Q: The target is the bacterial large ribosomal subunit protein uL24.

Target sequence: MAKLKLKSGDSVIVTAGDHKGMEGTVLRVFLEKNKAIVEGVNLVKKHEKPSAANPQGGITEKEAPIHISNLSLKDPKSGEATRVGYKMEGDKKVRFAKKSNQVL

Starting nanobody: QVQLQESGGGLVQPGGSLRLSCAASGFTFSTYIMSWVRQAPGEGREWVSGIRSDGGETDYADSVKGRFTIARDNVKNTLYLLMDSLKSDDTAVYYCAKVRRGGIYPDINGMDSWGQGTQVTVSS

Modelled complex:
Amino acid sequence: MAKLKLKSGDSVIVTAGDHKGMEGTVLRVFLEKNKAIVEGVNLVKKHEKPSAANPQGGITEKEAPIHISNLSLKDPKSGEATRVGYKMEGDKKVRFAKKSNQVL
Amino acid sequence: QVQLQESGGGLVQPGGSLRLSCAASGFTFSTYIMSWVRQAPGEGREWVSGIRSDGGETDYADSVKGRFTIARDNVKNTLYLLMDSLKSDDTAVYYCAKVRRGGIYPDINGMDSWGQGTQVTVSS
Repeated sequence: MAKLKLKSGDSVIVTAGDHKGMEGTVLRVFLEKNKAIVEGVNLVKKHEKPSAANPQGGITEKEAPIHISNLSLKDPKSGEATRVGYKMEGDKKVRFAKKSNQVL
Repeated sequence: QVQLQESGGGLVQPGGSLRLSCAASGFTFSTYIMSWVRQAPGEGREWVSGIRSDGGETDYADSVKGRFTIARDNVKNTLYLLMDSLKSDDTAVYYCAKVRRGGIYPDINGMDSWGQGTQVTVSS
């Protein structure tokens, strides 16, 4: 997944690291850092002190960025991790799942 | 769409017990902080209890601490509130609430989805 082939809305599987095996939807991609926010993946607990925005303080959870090298696109047909290829559909370059040959 | 459906309310005598359930669907339940919130007649909503996404930490309002137990079953996508030693002050509609990502319990404003509620009435 190097070279930032992910887009917001992509369904991904974590293939390496502490979160291996988890799945989720890409919420945001940070191009300059090669990281992404994936829904439900890499949740971190934060104990918030009282502040103007949260006057009571308390407990929250938020996804922290994960490096895109740990992510693979989920093949829409098989549901498994897939490598990504590119091909032309008419004049447009599109991504496709190499496992199932499905356009992404 | 997010759906939360509470059940298990009813009429009970002081000192009695009830178990509330909340069936969740339309979101990945196991990755969200959940809370119980109650509203007595003529009152605002009062946060009652919260539980981390993995169930590893729970918190309670002082008014219910030691009497209520929050729990979750992430396989069945169900949130629970076990209420013991009920008092007349516990009479309220009890709501299951999903805390938005980045939201914080006990802050009610951090909760982005709510059930219709289940009535708990404690009368002598």

A: Every structure and every effect on binding described here is a computed prediction, not a measurement.

Q: With residues numbered sequentially along each chain, what does Ile104Val do in the binder's CDR3?

A: Ile104 has no reliable contacts, since the starting design cannot be placed confidently on the target. The candidate is predicted to bind more tightly and becomes the reference, the design that further mutations build on. Val104 rests against target Glu48, Asn54 and Gly57 through Thr60, where a shorter branched side chain may fit more easily.

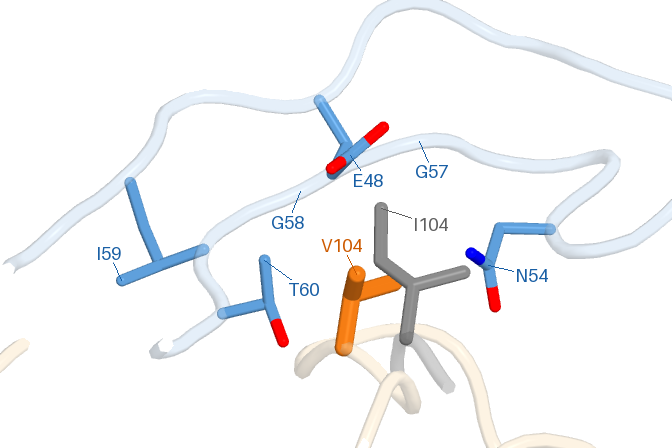
Ile104Val, with the old side chain gray, the new one orange, and target Glu48, Asn54 and Gly57 through Thr60 blue. The close-ups each come from a single predicted structure, whose polar contacts are dashed; the text goes by what most predictions agree on, which may be fewer bonds.

Q: What about Gly102Ile, in the same loop?

A: The backbone of Gly102 hydrogen-bonds to target Asn54. With isoleucine, the nanobody is predicted to bind far more weakly. It has no dependable pose, perhaps because the loop needs glycine's flexibility or small size here.

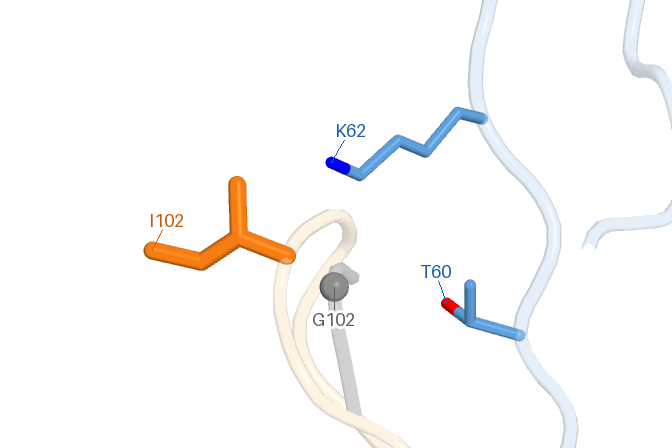
Gly102Ile beside target Thr60 and Lys62.

Q: And Ile33Arg, in CDR1?

A: Ile33 lies against target Thr60 and Glu61. Much weaker binding is predicted for this candidate. No convincing placement remains, suggesting that a long, charged side chain cannot replace compact packing against that strand.

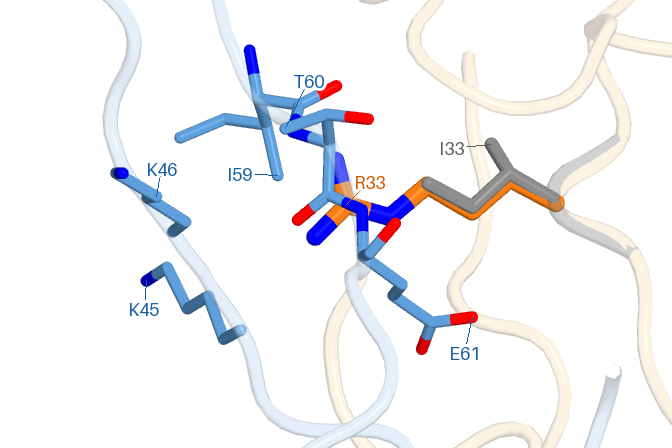
Ile33Arg with target Lys45, Lys46 and Ile59 through Glu61.

Q: How does Pro106Asn fare in CDR3?

A: Pro106 only grazes target Gln56, Gly57 and Gly58. The candidate is predicted to bind more tightly, so it is the new reference. Asn106 merely brushes Gln56 and Gly57, but contacts shift elsewhere. Binder Tyr32 gains a hydrogen bond to target Glu39, while binder Arg52 bonds to the target's Lys46 backbone and meets Ile59. Binder Asp54 escapes the like charge of target Glu61, though binder Glu57 loses its salt bridge to target Lys45. Removing the rigid proline may let the interface resettle.

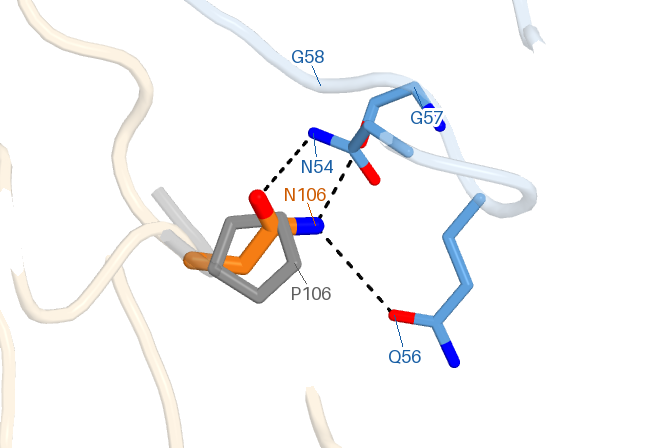
Pro106Asn near target Asn54 and Gln56 through Gly58.

Q: What happens with Glu57Met, in CDR2?

A: Glu57 hydrogen-bonds to target His47 and leans on Ile59. The methionine version is predicted to bind far more weakly. Its position on the target becomes uncertain, possibly because methionine lacks an acidic group to complement the nearby target Lys45 and His47.

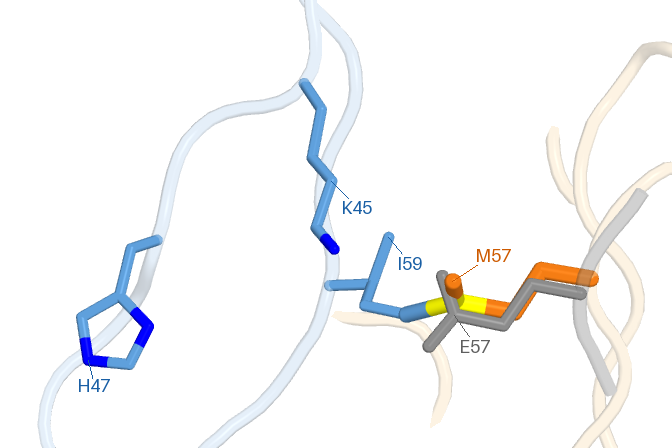
Glu57Met with target Lys45, His47 and Ile59.

Q: And Arg52Lys, also in CDR2?

A: Arg52 packs against target Lys45 and Ile59, hydrogen-bonds to the backbones of Lys46 and Thr60, and forms a salt bridge with Glu61. Predicted binding is far weaker with lysine. No reliable pose emerges, so positive charge alone seems insufficient. Lysine probably cannot reproduce arginine's spread of hydrogen bonds.

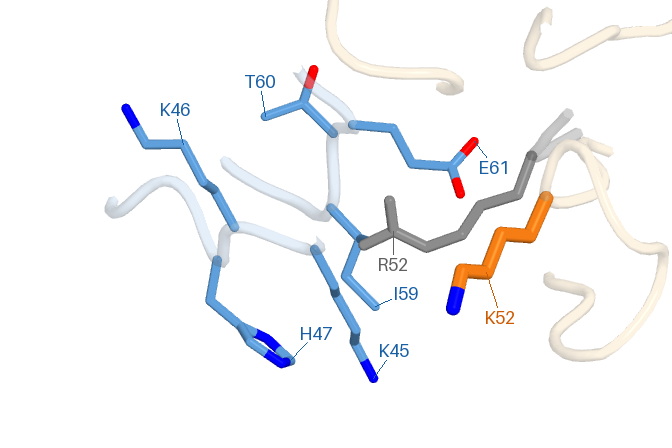
Arg52Lys among target Lys45 through His47 and Ile59 through Glu61.

Q: What does Glu57His do?

A: It replaces the same glutamate that contacts target His47 and Ile59. This candidate is predicted to bind more weakly, and the reference stands. His57 only skims target Lys45 and Ile59. Binder Arg52 loses both bonds to the target backbone and sits near the positive Lys45. As with methionine, losing the negative charge may be the cost.

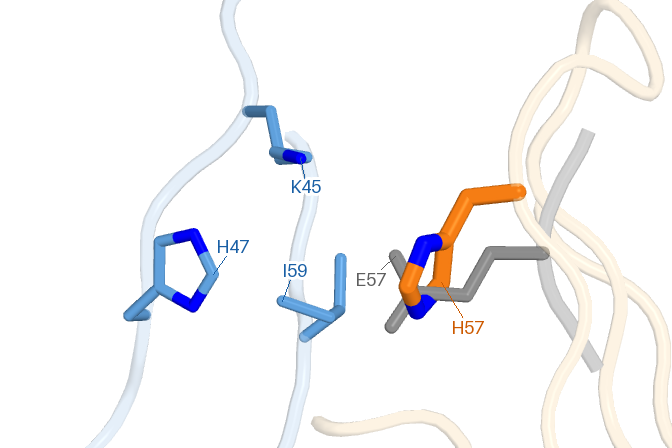
Glu57His beside target Lys45, His47 and Ile59.

Q: How about Gly103Arg, in CDR3?

A: Gly103 hydrogen-bonds through its backbone to target Thr60. The prediction is weaker binding. Arg103 keeps that bond, but binder Arg52 again loses its bonds to the target backbone and approaches Lys45. That indirect disturbance may outweigh a regained salt bridge between binder Glu57 and target Lys45.

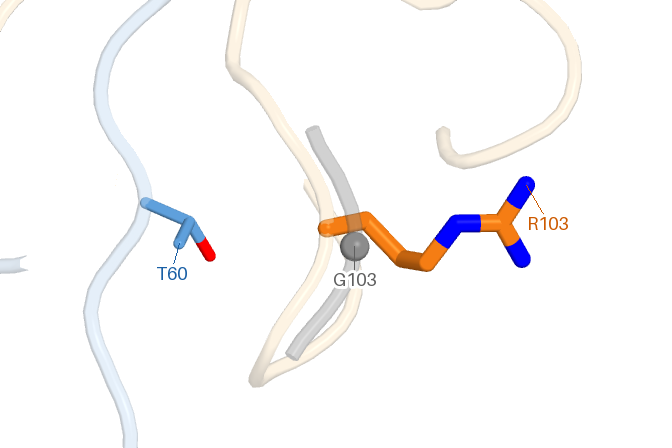
Gly103Arg next to target Thr60.

Q: What comes of Thr31Phe, in CDR1?

A: Thr31 sits against target Gly40 and Leu43. Predicted binding is about the same, so threonine stays. Phe31 covers target Glu39 and Gly40 instead, apparently an even trade.

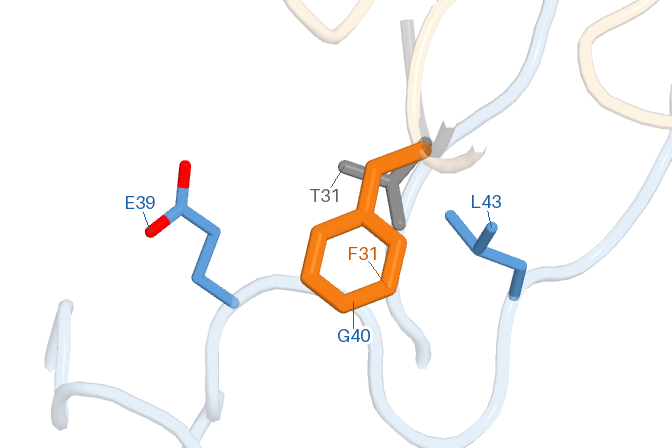
Thr31Phe with target Glu39, Gly40 and Leu43.

Q: And Arg52Thr?

A: Arg52 still reaches target Lys45, Lys46, Ile59 and Thr60, and pairs with Glu61. The threonine candidate is predicted to bind more tightly and takes over as the reference. Thr52 simply packs against target Lys45, binder Glu57 loses its bond to target His47, and binder Asp54 returns near target Glu61. These contacts do not explain the gain. Possibly a small neutral residue suits the neighborhood of Lys45 better than arginine or lysine does.

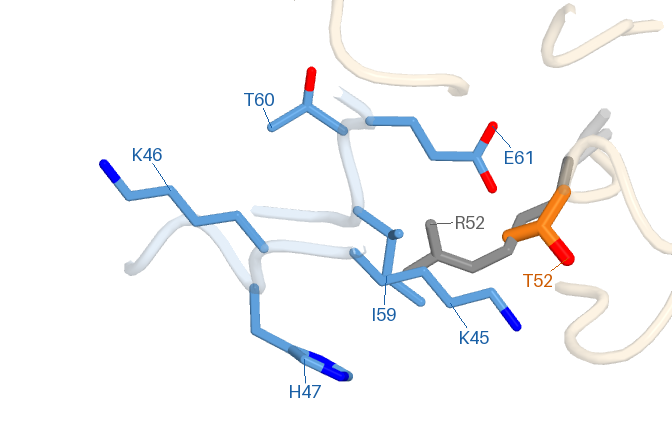
Arg52Thr among target Lys45 through His47 and Ile59 through Glu61.

Q: What does Val104Thr do?

A: In the reference, Val104 touches target Glu48 and Gly58. The candidate is predicted to bind about as tightly, and valine is retained. Thr104 keeps the Gly58 contact, while binder Gly102, Gly103 and Tyr105 lose backbone hydrogen bonds to target Thr60 or Ile59. Threonine is shaped like valine and shorter than isoleucine, so size may matter more than polarity here.

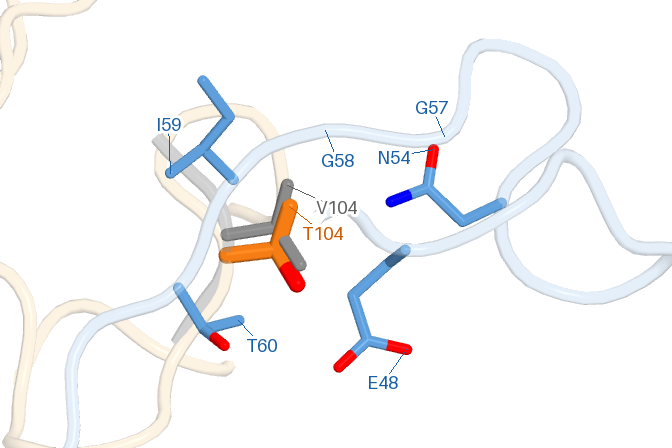
Val104Thr with target Glu48, Asn54 and Gly57 through Thr60.

Q: How does Gly103Pro compare?

A: Gly103 still offers its backbone bond to target Thr60. Proline leaves predicted binding essentially unchanged and is not carried forward. The bond survives, suggesting the loop tolerates rigidity here. Binder Trp47, Asp59 and Tyr60 pick up contacts with target Gln56, without evident benefit.

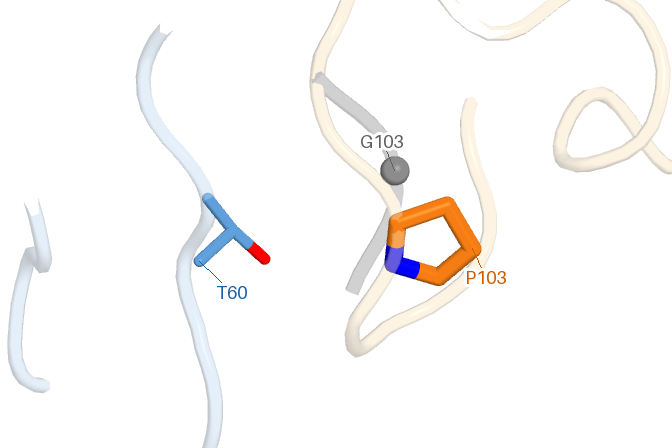
Gly103Pro beside target Thr60.

Q: And Gly103Leu?

A: The same glycine, bonded to target Thr60, is replaced. Tighter binding is predicted, making this candidate the reference. Leu103 makes only glancing contact with target Ile59 and Thr60, and CDR3 gives up backbone bonds to both. Meanwhile target Gln56 packs against binder Trp47 and hydrogen-bonds to binder Asp59 and the Tyr60 backbone. Proline brings those contacts too, so they cannot alone explain the gain.

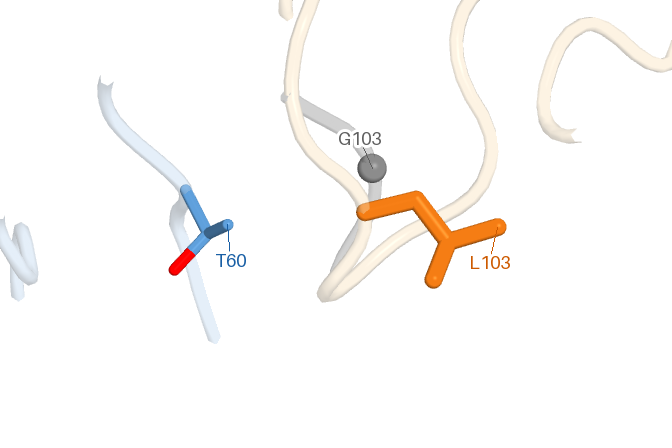
Gly103Leu near target Thr60.

Q: What about Asp59Leu, in CDR2?

A: Asp59 hydrogen-bonds to target Gln56. With leucine there, the nanobody is predicted to bind far more weakly. Leu59 finds no lasting partner and binder Trp47 leaves Gln56, although binder Glu57 and Val104 gain contacts with target His47 and Thr60, respectively. The glutamine's amide likely needs a polar partner.

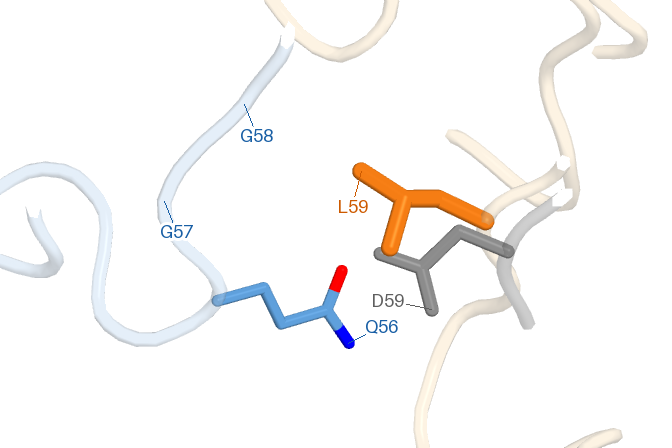
Asp59Leu with target Gln56, Gly57 and Gly58.

Q: What happens with Leu103Asp?

A: Leu103 lightly brushes target Ile59 and Thr60. Predicted binding holds about level, so leucine remains. Asp103 touches the same residues just as lightly, which suggests that leucine's advantage over glycine comes from loop shape more than hydrophobic packing.

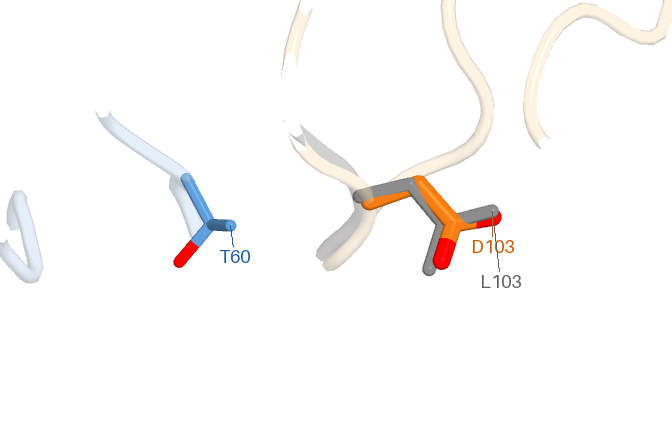
Leu103Asp next to target Thr60.

Q: And Ile33Tyr?

A: Ile33 still rests on target Thr60 and Glu61. This candidate is predicted to bind much more weakly. As with arginine, no trustworthy pose remains, perhaps because both replacements are too large or too polar for the spot.

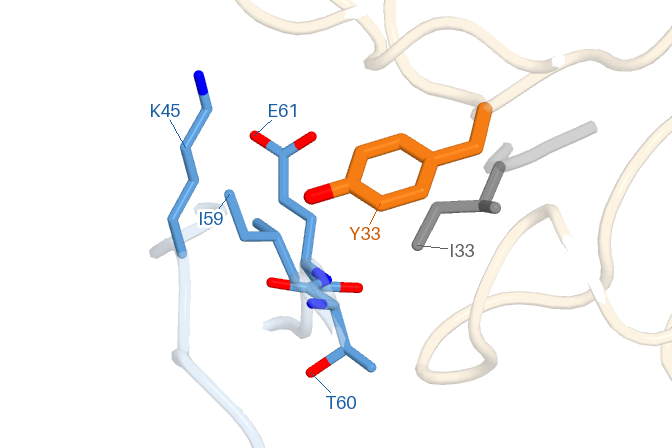
Ile33Tyr with target Lys45 and Ile59 through Glu61.

Q: Which design ranks highest overall?

A: The one carrying Arg52Thr, Gly103Leu, Ile104Val and Pro106Asn. It is predicted to bind far more tightly than the start, with moderate confidence in the modelled interface.

Its sequence: QVQLQESGGGLVQPGGSLRLSCAASGFTFSTYIMSWVRQAPGEGREWVSGITSDGGETDYADSVKGRFTIARDNVKNTLYLLMDSLKSDDTAVYYCAKVRRGLVYNDINGMDSWGQGTQVTVSS

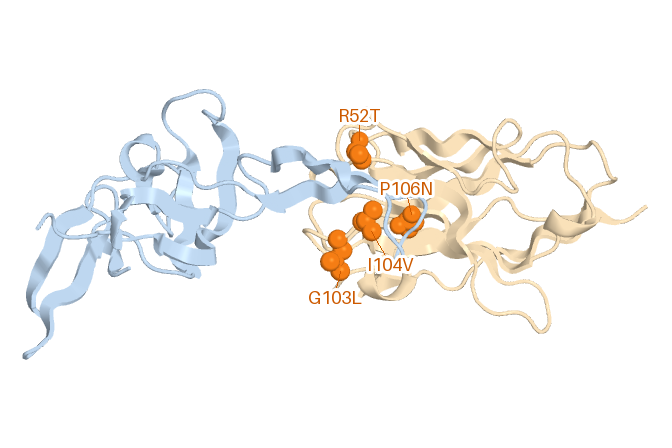
The whole complex, with the target pale blue, the binder pale orange, and side chains that differ from the start as orange spheres.

Q: What does this target want from a binder?

A: The predictions favor a binder that follows the target from Asn54 to Glu63. In CDR3, Arg101 forms a salt bridge with target Glu63, Gly102 pairs backbones with Glu61, Val104 and Tyr105 cover Gly58, and Asn106 hydrogen-bonds to Asn54 and Gly57. This loop does best with glycine at 102, a valine-sized residue at 104 and asparagine over proline at 106. Leucine and aspartate serve similarly at 103.

Elsewhere in the binder, they favor compact, hydrophobic Ile33 against target Thr60 and Glu61, small neutral Thr52 against target Lys45 and Ile59, acidic Glu57 nearby, and Asp59 as a polar partner for target Gln56. They disfavor bulky polar residues at binder position 33, lysine at 52, isoleucine at 102, arginine at 103, and losing the acidic side chain at 57 or 59.